The target was an NADP-dependent oxidoreductase domain-containing protein from Actinomycetes.

Target sequence: MPEQQARRVPGTDIPLEAITLGTSALGREPGGERLARELVSGRFRQLDTSNEYAGGRSETLIGQVIGDGVTVFSKADRDPGTGVFDGDRVMRSFEETISRLGVSTLPVYHLHDPFTITVREAMAPGGAVPALVALREQGLVGAIGIAAAGGTLVEDYIRTGAFDAVLTHNRYTLVDRSAEDILRLATERRMLVFNAAPFGGGILSGSPRHASRYGYRPISPEFGRHVEKVRELCERWGVALPAAALHFSLREPRVHSTVVGITSVERLKALDALVDAVIPDGFWEELEALGAPPPSPVD

Starting minibinder sequence: GMTAKEYILSIFDLSEEIRKKFEDYIEGFAEELSDEYDLYENVPEKPSGEFTEDNVKSDILNRIFRVVRKFEEKYGVKLKIINV

Modelled complex:
């Protein structure tokens, strides 16, 4: 049997956990304090947040519960009003982040959704990437990453060679392999890989309410038929669709941590059960036999 | 409310000359985005059970800037961002 590749939280001796809890919804609604406490009260030790999430309330709430044994990853964000995303903005984003979290260093800090700047601008003197590199060289950040959905933009940032980590989302699921090139490029460069949103925005949750959309996008009839084949496979094997969706990402050796968004205490409790599910090897063989998924709706 | 076209135009500081070219260039795209943009502005329910709602805002901005970069390339200009 191949050995499972162990990774550490950058800059520490702490083993990297296979699941990271995503917090973009934390602080958007009343009751965020309770959710923040629940996120760190159980088995999960890793949180993913961002400078922009809920106008900064996500980071602030996490700072109220961050303690021994809790690892937090965050991201630099553009100015929410002006869209400015230069090196000075990255430094201000970092200062806001560490102040809200109540920490002096971060193990991972991503360049997040850098859509208002080009790769050339980001890499130039005074740009976002030199600022991130400087934070890492000063020992304030253990690893710098690139975090976005996917596509050629993320691949281009990986090809710069400046990044230690990548977070891709909504593009590597039971029914979508459009992040394949990102996983390959990152693996060749020995980067840390975070795969987020393994449930396709809800279509892989098992709820009929979400059957007509993948993430934010409507689905084609061809895509819907493929999803239905996967649902039927789950029924034949007695496997819950969301359990298969989660374990598809967890079993991928190129993915070092799966990021699961948590919107409520109920979702957190449901995740516990999904993690503990056992998926027979024969299920995975039959899944592969269905063939390649149709083109991704979120491209 | 603000239309998708009005939103896209509001992002940039546009001279009168460039504004006319840009407005014409984005007209078809703005119409396509309008359904999705209106979903954000007018639909009270979020996709439930999944952590993707923040990424919808980011996806719209990404799509706008892809079109903007094609315009910039075509007309040899750099649009100045003033609001997002």
């Amino acid at each position: 049997m191949p050995e499972q590749q162990a990774r550490r939280v950058p800059g520490t001796d702490i083993p990297l956990e296979a699941i990271t809890l995503g917090t973009s919804a934390l602080g958007r609604e009343p009751g965020g304090e309770r959710l923040a406490r629940e996120l760190v009260s159980g088995r999960f030790r890793q949180l993913d947040t961002s400078n922009e999430y809920a106008g900064g309330r996500s980071e602030t709430l996490i700072g109220q519960v961050i303690g021994d044994g809790v690892t937090v990853f965050s991201k630099a964000d553009r100015d929410p009003g002006t869209g400015v995303f230069d090196g000075d903005r990255v430094m201000r984003s970092f200062e806001e982040t560490i102040s809200r979290l109540g920490v002096s260093t971060l193990p991972v800090y991503h360049l997040h959704d850098p859509f208002t700047i080009t790769v050339r601008e980001a890499m130039a003197p005074g740009g976002a990437v030199p600022a991130l590199v400087a934070l890492r060289e000063q020992g304030l950040v253990g690893a710098i990453g690139i975090a976005a959905a996917g596509g050629t933009l993320v691949e281009d940032y990986i090809r710069t060679g400046a990044f230690d980590a990548v977070l891709t989302h909504n593009r590597y699921t039971l029914v979508d392999r459009s992040a394949e090139d990102i996983l390959r490029l990152a693996t060749e460069r020995r980067m840390l890989v975070f795969n987020a949103a393994p449930f396709g925005g809800g279509i892989l949750s098992g709820s009929p309410r979400h059957a007509s959309r993948y993430g934010y996008r409507p689905i084609s009839p061809e895509f819907g038929r493929h999803v239905e084949k996967v649902r039927e496979l789950c029924e034949r094997w007695g496997v819950a669709l969301p359990a298969a969706a989660l374990h598809f990402s967890l079993r991928e050796p190129r993915v070092h941590s799966t990021v699961v968004g948590i919107t409520s205490v109920e979702r957190l409790k449901a995740l516990d059960a999904l993690v503990d599910a056992v998926i027979p090897d024969g299920f995975w063989e039959e899944l592969e036999a269905l063939g390649a998924p149709p083109p991704s709706p979120v491209d | 409310g603000m239309t998708a076209k009005e939103y896209i135009l509001s992002i940039f500081d546009l001279s009168e000359e460039i504004r006319k070219k840009f407005e014409d260039y984005i007209e078809g795209f703005a119409e396509e985005l309008s359904d999705e943009y209106d979903l954000y502005e007018n639909v009270p329910e979020k996709p439930s059970g999944e952590f993707t709602e923040d990424n919808v805002k980011s996806d719209i901005l990404n799509r706008i800037f892809r079109v903007v970069r094609k315009f910039e390339e075509k007309y040899g200009v750099k649009l100045k961002i003033i609001n997002v």

All structures and binding effects described here were computed rather than measured.

## Round 1: Glu53 and Arg69

Arginine in place of Glu53 and lysine in place of Arg69 were predicted to hurt binding, so the starting design remained the baseline. Position 53 only grazed target Arg28 either way. Lysine still lay against target Thr118 but lacked arginine's hydrogen bonds to the backbone of target Phe115 and Ile117. That loss may have mattered, although the whole binder also shifted.

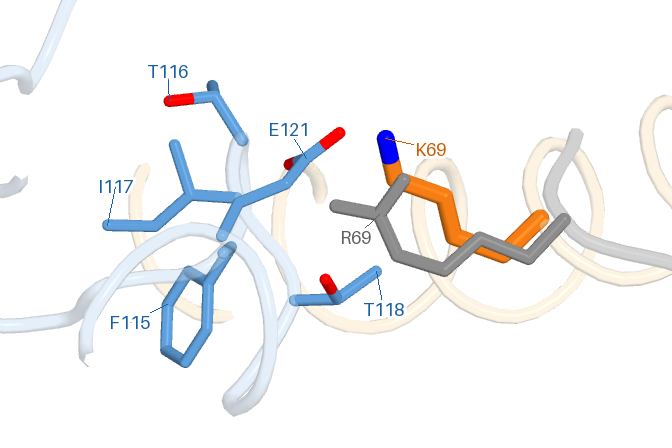
Lysine (new, orange) in place of Arg69 (old, gray), with target Phe115, Ile117 and Thr118 (blue). These views use one predicted model apiece and draw its polar contacts as dashes; only those that persist from model to model count as bonds in the text.

## Round 2: Ser48 and Arg69

With histidine in place of Ser48 and glutamine in place of Arg69, the binder was expected to hold the target far less firmly. Ser48, in a loop, had brushed target Gly201, while Arg69 had bonded to the target backbone from helix 3. The variant could not be placed reliably, leaving its contacts unknown.

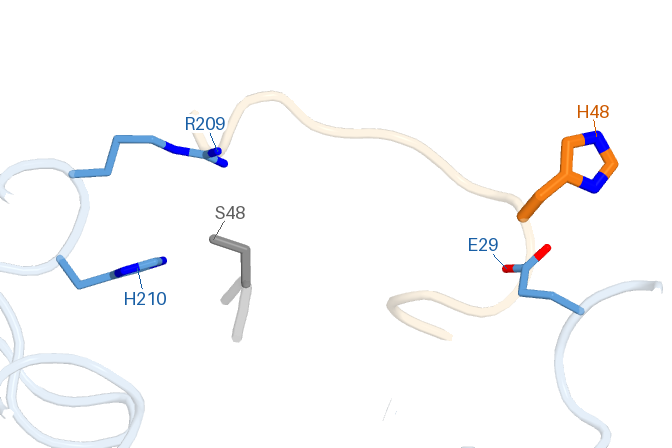
Histidine in place of Ser48, overlaid on the earlier pose beside target Glu29, Arg209 and His210.

## Round 3: Glu36 and Phe51

With threonine in place of Glu36 and valine in place of Phe51, the design ranked above the baseline in predicted binding, and both mutations were kept. On helix 2, Glu36 had scarcely reached target Arg217, whereas threonine hydrogen-bonded to the backbone of target Tyr216. In the loop, Phe51 had made no lasting contact, but the smaller valine settled against target Gly201 and Tyr216. Binder Glu50 also gained a backbone hydrogen bond to that tyrosine. Either mutation could have supplied the benefit.

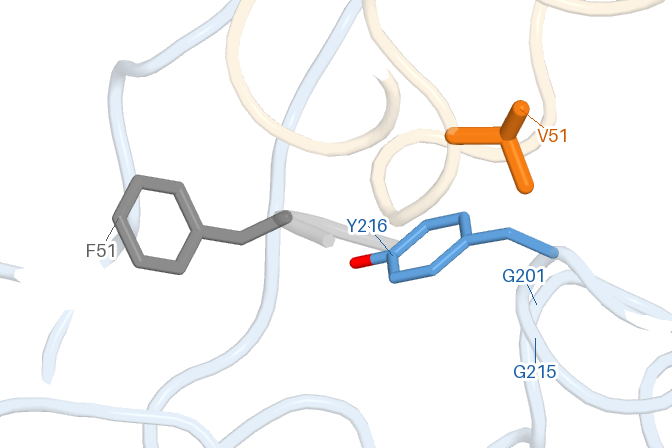
Valine in place of Phe51 near target Gly201, Gly215 and Tyr216, with the old binder overlaid on the new pose.

## Round 4: Gly49 and Arg63

With glutamine in place of Gly49 and tryptophan in place of Arg63, predicted recognition of the target was far poorer than in the baseline. Gly49 had lightly touched target Ser24 and Gly261 through Thr263, and Arg63 had rested against target Arg217. Both mutations added bulk, but no dependable pose emerged to show whether crowding was responsible.

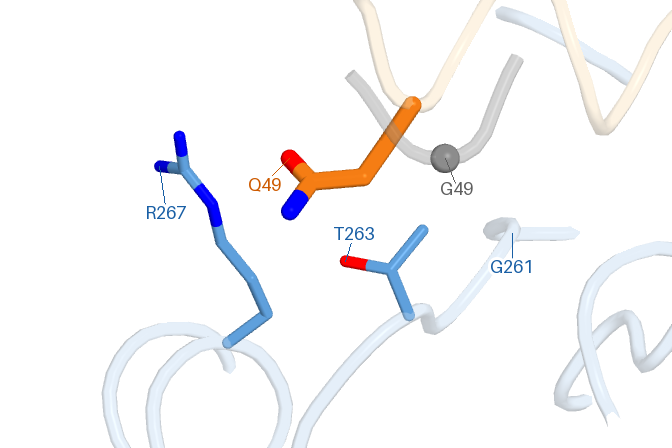
Glutamine in place of Gly49, overlaid on the earlier pose beside target Gly261, Thr263 and Arg267.

## Round 5: Arg63 and Ile82

Glycine in place of Arg63 and methionine in place of Ile82 hurt predicted binding severely, and the pose was uncertain. Ile82 had only skimmed target Gly81. Glycine removed the side chain that had met target Arg217 and may also have loosened helix 3, though its effect was not isolated.

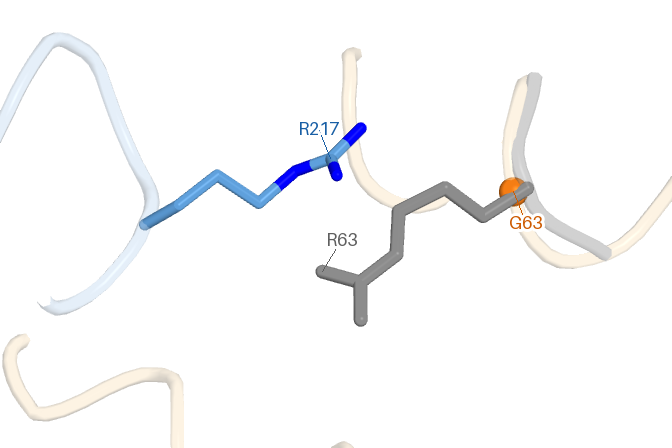
Glycine in place of Arg63, overlaid on the earlier pose beside target Arg217.

## Round 6: Glu50 and Tyr75

With aspartate in place of Glu50 and asparagine in place of Tyr75, the modelled binder held the target about as firmly, and the baseline stood. Glu50 had hydrogen-bonded to the backbone of target Phe199, Gly200 and Gly201, while the shorter aspartate merely lay against Gly201. Position 75 made no steady contact either way. A new hydrogen bond from binder Ser48 to target His210 may have compensated.

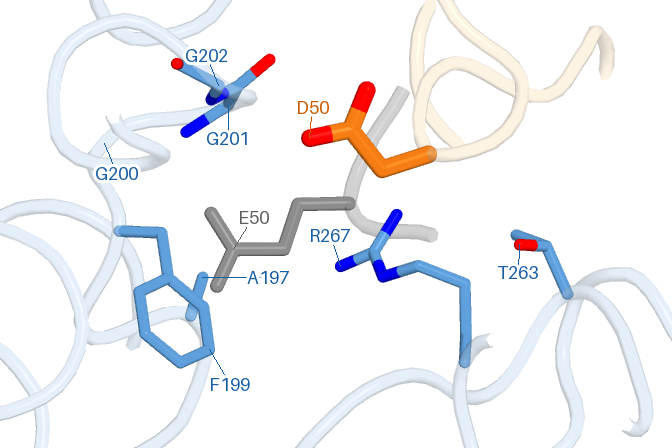
Aspartate in place of Glu50, with target Phe199, Gly200 and Gly201.

## Round 7: Lys46

With tyrosine in place of Lys46, the design was predicted to outrank the baseline as a binder, and replaced it. Lysine had found no stable partner on the target, whereas tyrosine lay against target Gly201 and His210. Its broad ring probably gave this binder loop a useful packing surface.

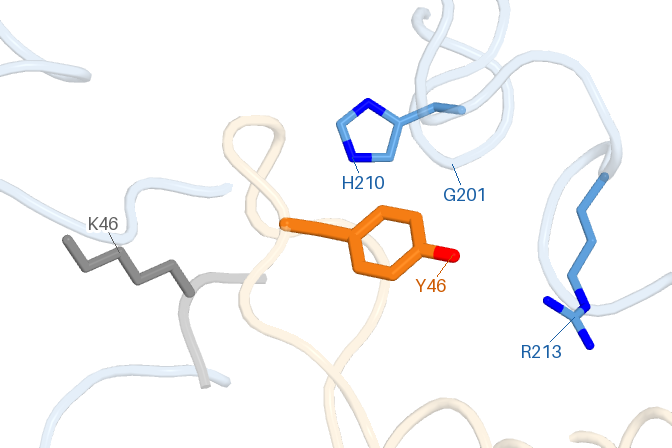
Tyrosine in place of Lys46 near target Gly201, His210 and Arg213, with the old binder overlaid on the new pose.

## Round 8: Phe29 and Asp38

In the variant with leucine in place of Phe29 and glutamate in place of Asp38, computed recognition improved, and both mutations joined the baseline. Neither helix 2 position touched the target steadily, before or after. Elsewhere, binder Thr36 and Leu61 gained packing against target Tyr216 and Phe115, respectively, while binder Tyr46 left target Gly201. The benefit was presumably indirect, perhaps because leucine and glutamate favor helices.

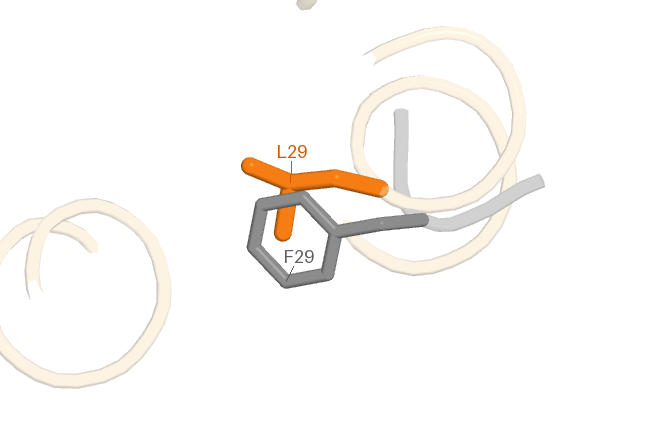
Leucine in place of Phe29, with no target residue near enough to draw.

## Round 9: Leu39

Alanine in place of Leu39 was predicted to hurt binding greatly. Leucine had reached from helix 2 to target Arg213 and Tyr216, but alanine only grazed the arginine. This lone mutation suggested that a larger nonpolar side chain was needed to cover the tyrosine and the arginine's hydrocarbon stem.

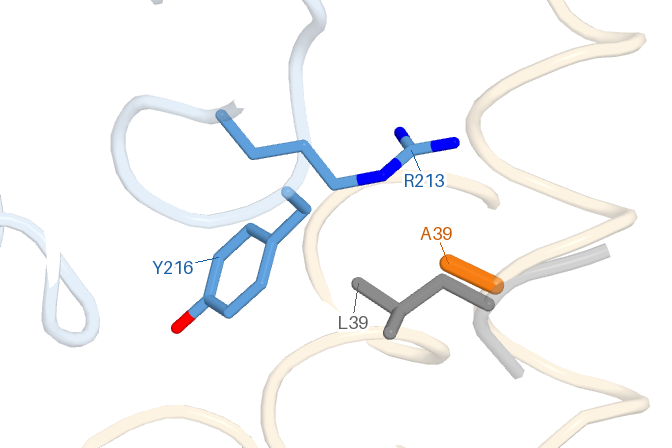
Alanine in place of Leu39, with target Arg213 and Tyr216.

## Round 10: Phe65 and Ile82

With isoleucine in place of Phe65 and leucine in place of Ile82, the binder was expected to hold the target less firmly. Phe65 had spanned target Phe115 and Thr116 from helix 3, whereas isoleucine reached only Phe115. Position 82 stayed at the fringe of target Gly81, making loss of the aromatic ring the likelier cause.

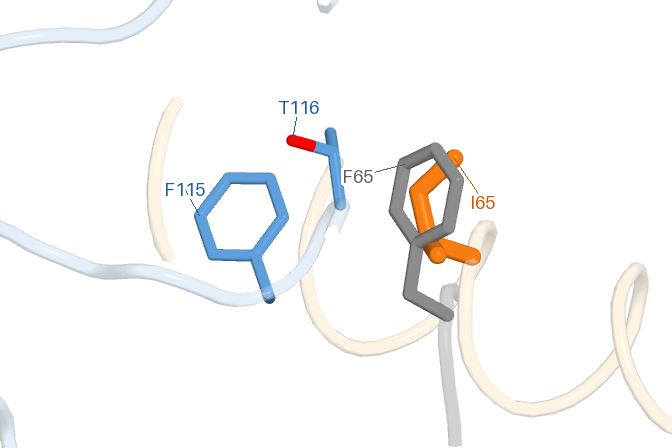
Isoleucine in place of Phe65, with target Phe115 and Thr116.

## Round 11: Pro47 and Asn62

With leucine in place of Pro47 and glutamate in place of Asn62, the design ranked alongside the baseline in predicted binding and was not adopted. Leucine traded proline's contacts with target Arg209, His210 and Arg267 for packing against target Glu29 and Thr263, while binder Tyr46 gained a backbone hydrogen bond to target His210. Position 62 kept target Phe115 but lost Ala149. Gains and losses apparently balanced.

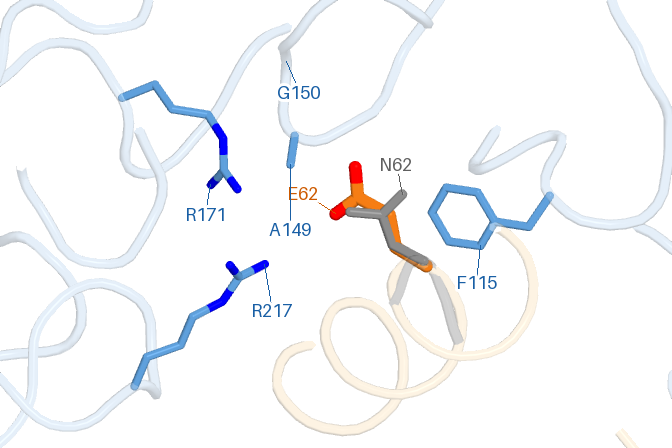
Glutamate in place of Asn62, with target Phe115, Ala149 and Arg217.

## Round 12: Ser48 and Val56

With glutamate in place of Ser48 and phenylalanine in place of Val56, modelled recognition was far poorer. Glutamate replaced serine's glancing contacts with hydrogen bonds to target Ser207 and His210, and position 56 still met target Tyr216. However, binder Thr36 and Leu39 lost their packing against that tyrosine, and binder Asp35 lost its salt bridge to target Arg213. The added bulk may have displaced helix 2.

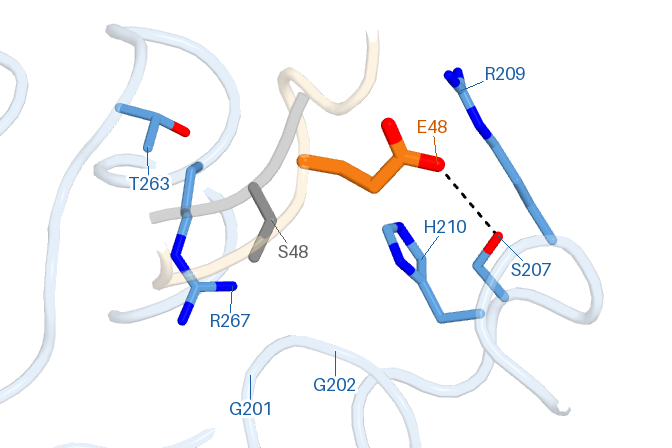
Glutamate in place of Ser48, with target Gly201, Ser207 and His210.

## Round 13: Ser58 and Asp59

Leucine in place of Ser58 and glutamine in place of Asp59 hurt predicted binding sharply. Leucine touched target Asp113 but could not reproduce serine's hydrogen bond to it. Uncharged glutamine stayed against target Tyr216 but lost aspartate's salt bridge to target Arg217. Packing seemed a poor substitute for these polar pairings on helix 3, though their separate costs were unknown.

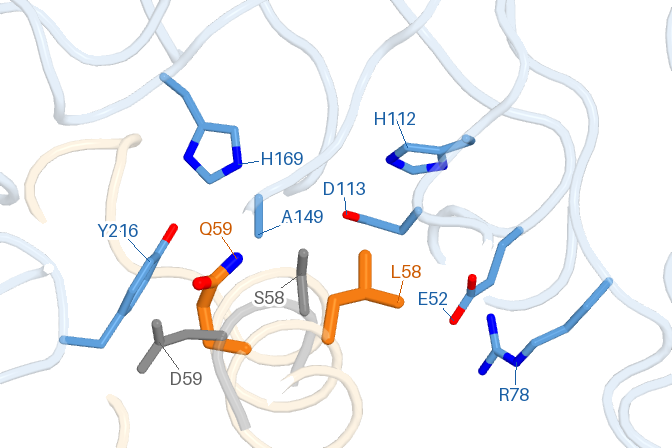
Leucine in place of Ser58 and glutamine in place of Asp59, with target Asp113 and Tyr216.

## Round 14: Arg63

With tryptophan alone in place of Arg63, the binder was predicted to hold the target much less firmly. Tryptophan still lay against target Arg217 and removed a pairing of like charges, so the local contacts did not explain the result. The ring may have disturbed the wider fit, since binder Asp35, Thr36 and Thr52 each lost an interaction with the target.

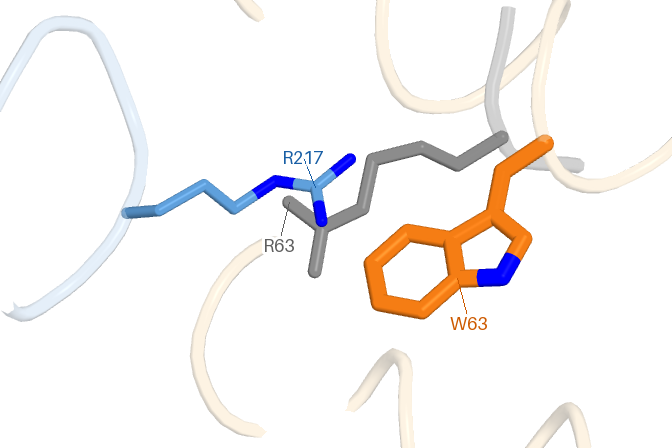
Tryptophan in place of Arg63, with target Arg217.

## Round 15: Ser48

With arginine in place of Ser48, the design ranked below the baseline in computed binding. Serine had brushed target residues including Gly201, His210 and Arg267, while arginine only skimmed target Ser207, His210 and Glu266. These faint contacts gave no clear explanation, although a preference for a small residue would also fit the histidine and glutamate variants.

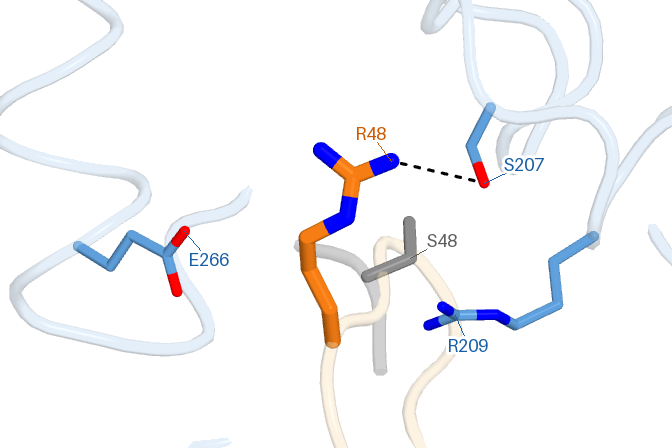
Arginine in place of Ser48 near target Ser207, Arg209 and Glu266, with the old binder overlaid on the new pose.

## Round 16: Val51 and Ile81

With glutamate in place of Val51 and asparagine in place of Ile81, predicted recognition was poorer than in the baseline. Glutamate kept valine's contact with target Tyr216 and added Gly201, but brought charge into a packed site. Isoleucine had nestled against target Thr82, Gly83 and Thr116, which asparagine hardly touched. Losing nonpolar character at either position could have been responsible.

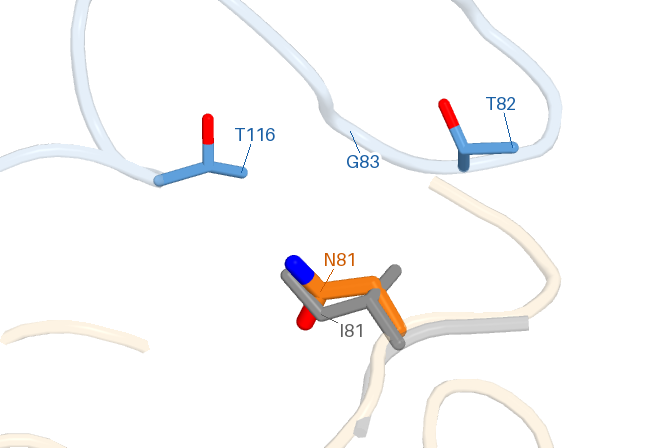
Asparagine in place of Ile81, with target Thr82, Gly83 and Thr116.

## The resulting design

The best design came from round 8, carried Leu29, Thr36, Glu38, Tyr46 and Val51, and ranked far above the start in predicted binding.

Final sequence: GMTAKEYILSIFDLSEEIRKKFEDYIEGLAEELSDTYELYENVPEYPSGEVTEDNVKSDILNRIFRVVRKFEEKYGVKLKIINV

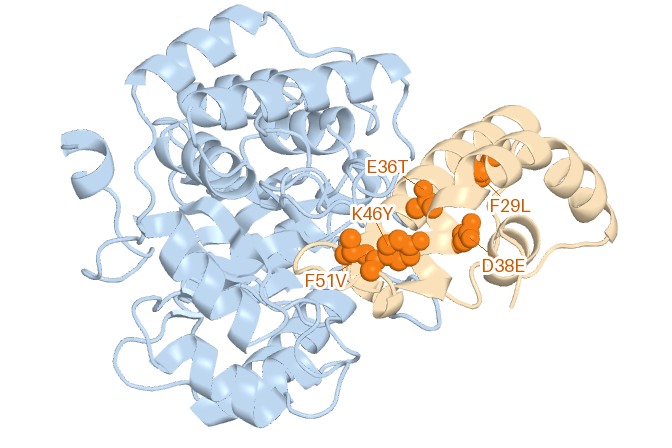
The final complex, with the target pale blue, the binder pale orange and side chains differing from the start as orange spheres.

The predictions favored surrounding target Tyr216 with aliphatic side chains, here binder Leu39, Val51 and Val56, while Thr36 hydrogen-bonded to its backbone. Along helix 3, they favored a small hydroxyl-bearing residue at 58 for target Asp113, an acid at 59 for target Arg217, an aromatic ring at 65 for target Phe115 and Thr116, and arginine at 69 for the target backbone. In the binder's loops, they favored tyrosine at 46 near target His210 and a nonpolar residue at 81. Many of these preferences rested on paired mutations and remained tentative.

The clearest changes to avoid, each tested alone, were shrinking Leu39 to alanine, enlarging Ser48 to arginine and replacing Arg63 with tryptophan. More broadly, the predictions favored keeping binder positions 48, 49 and 56 compact, and retaining Arg63 despite the like charge on target Arg217.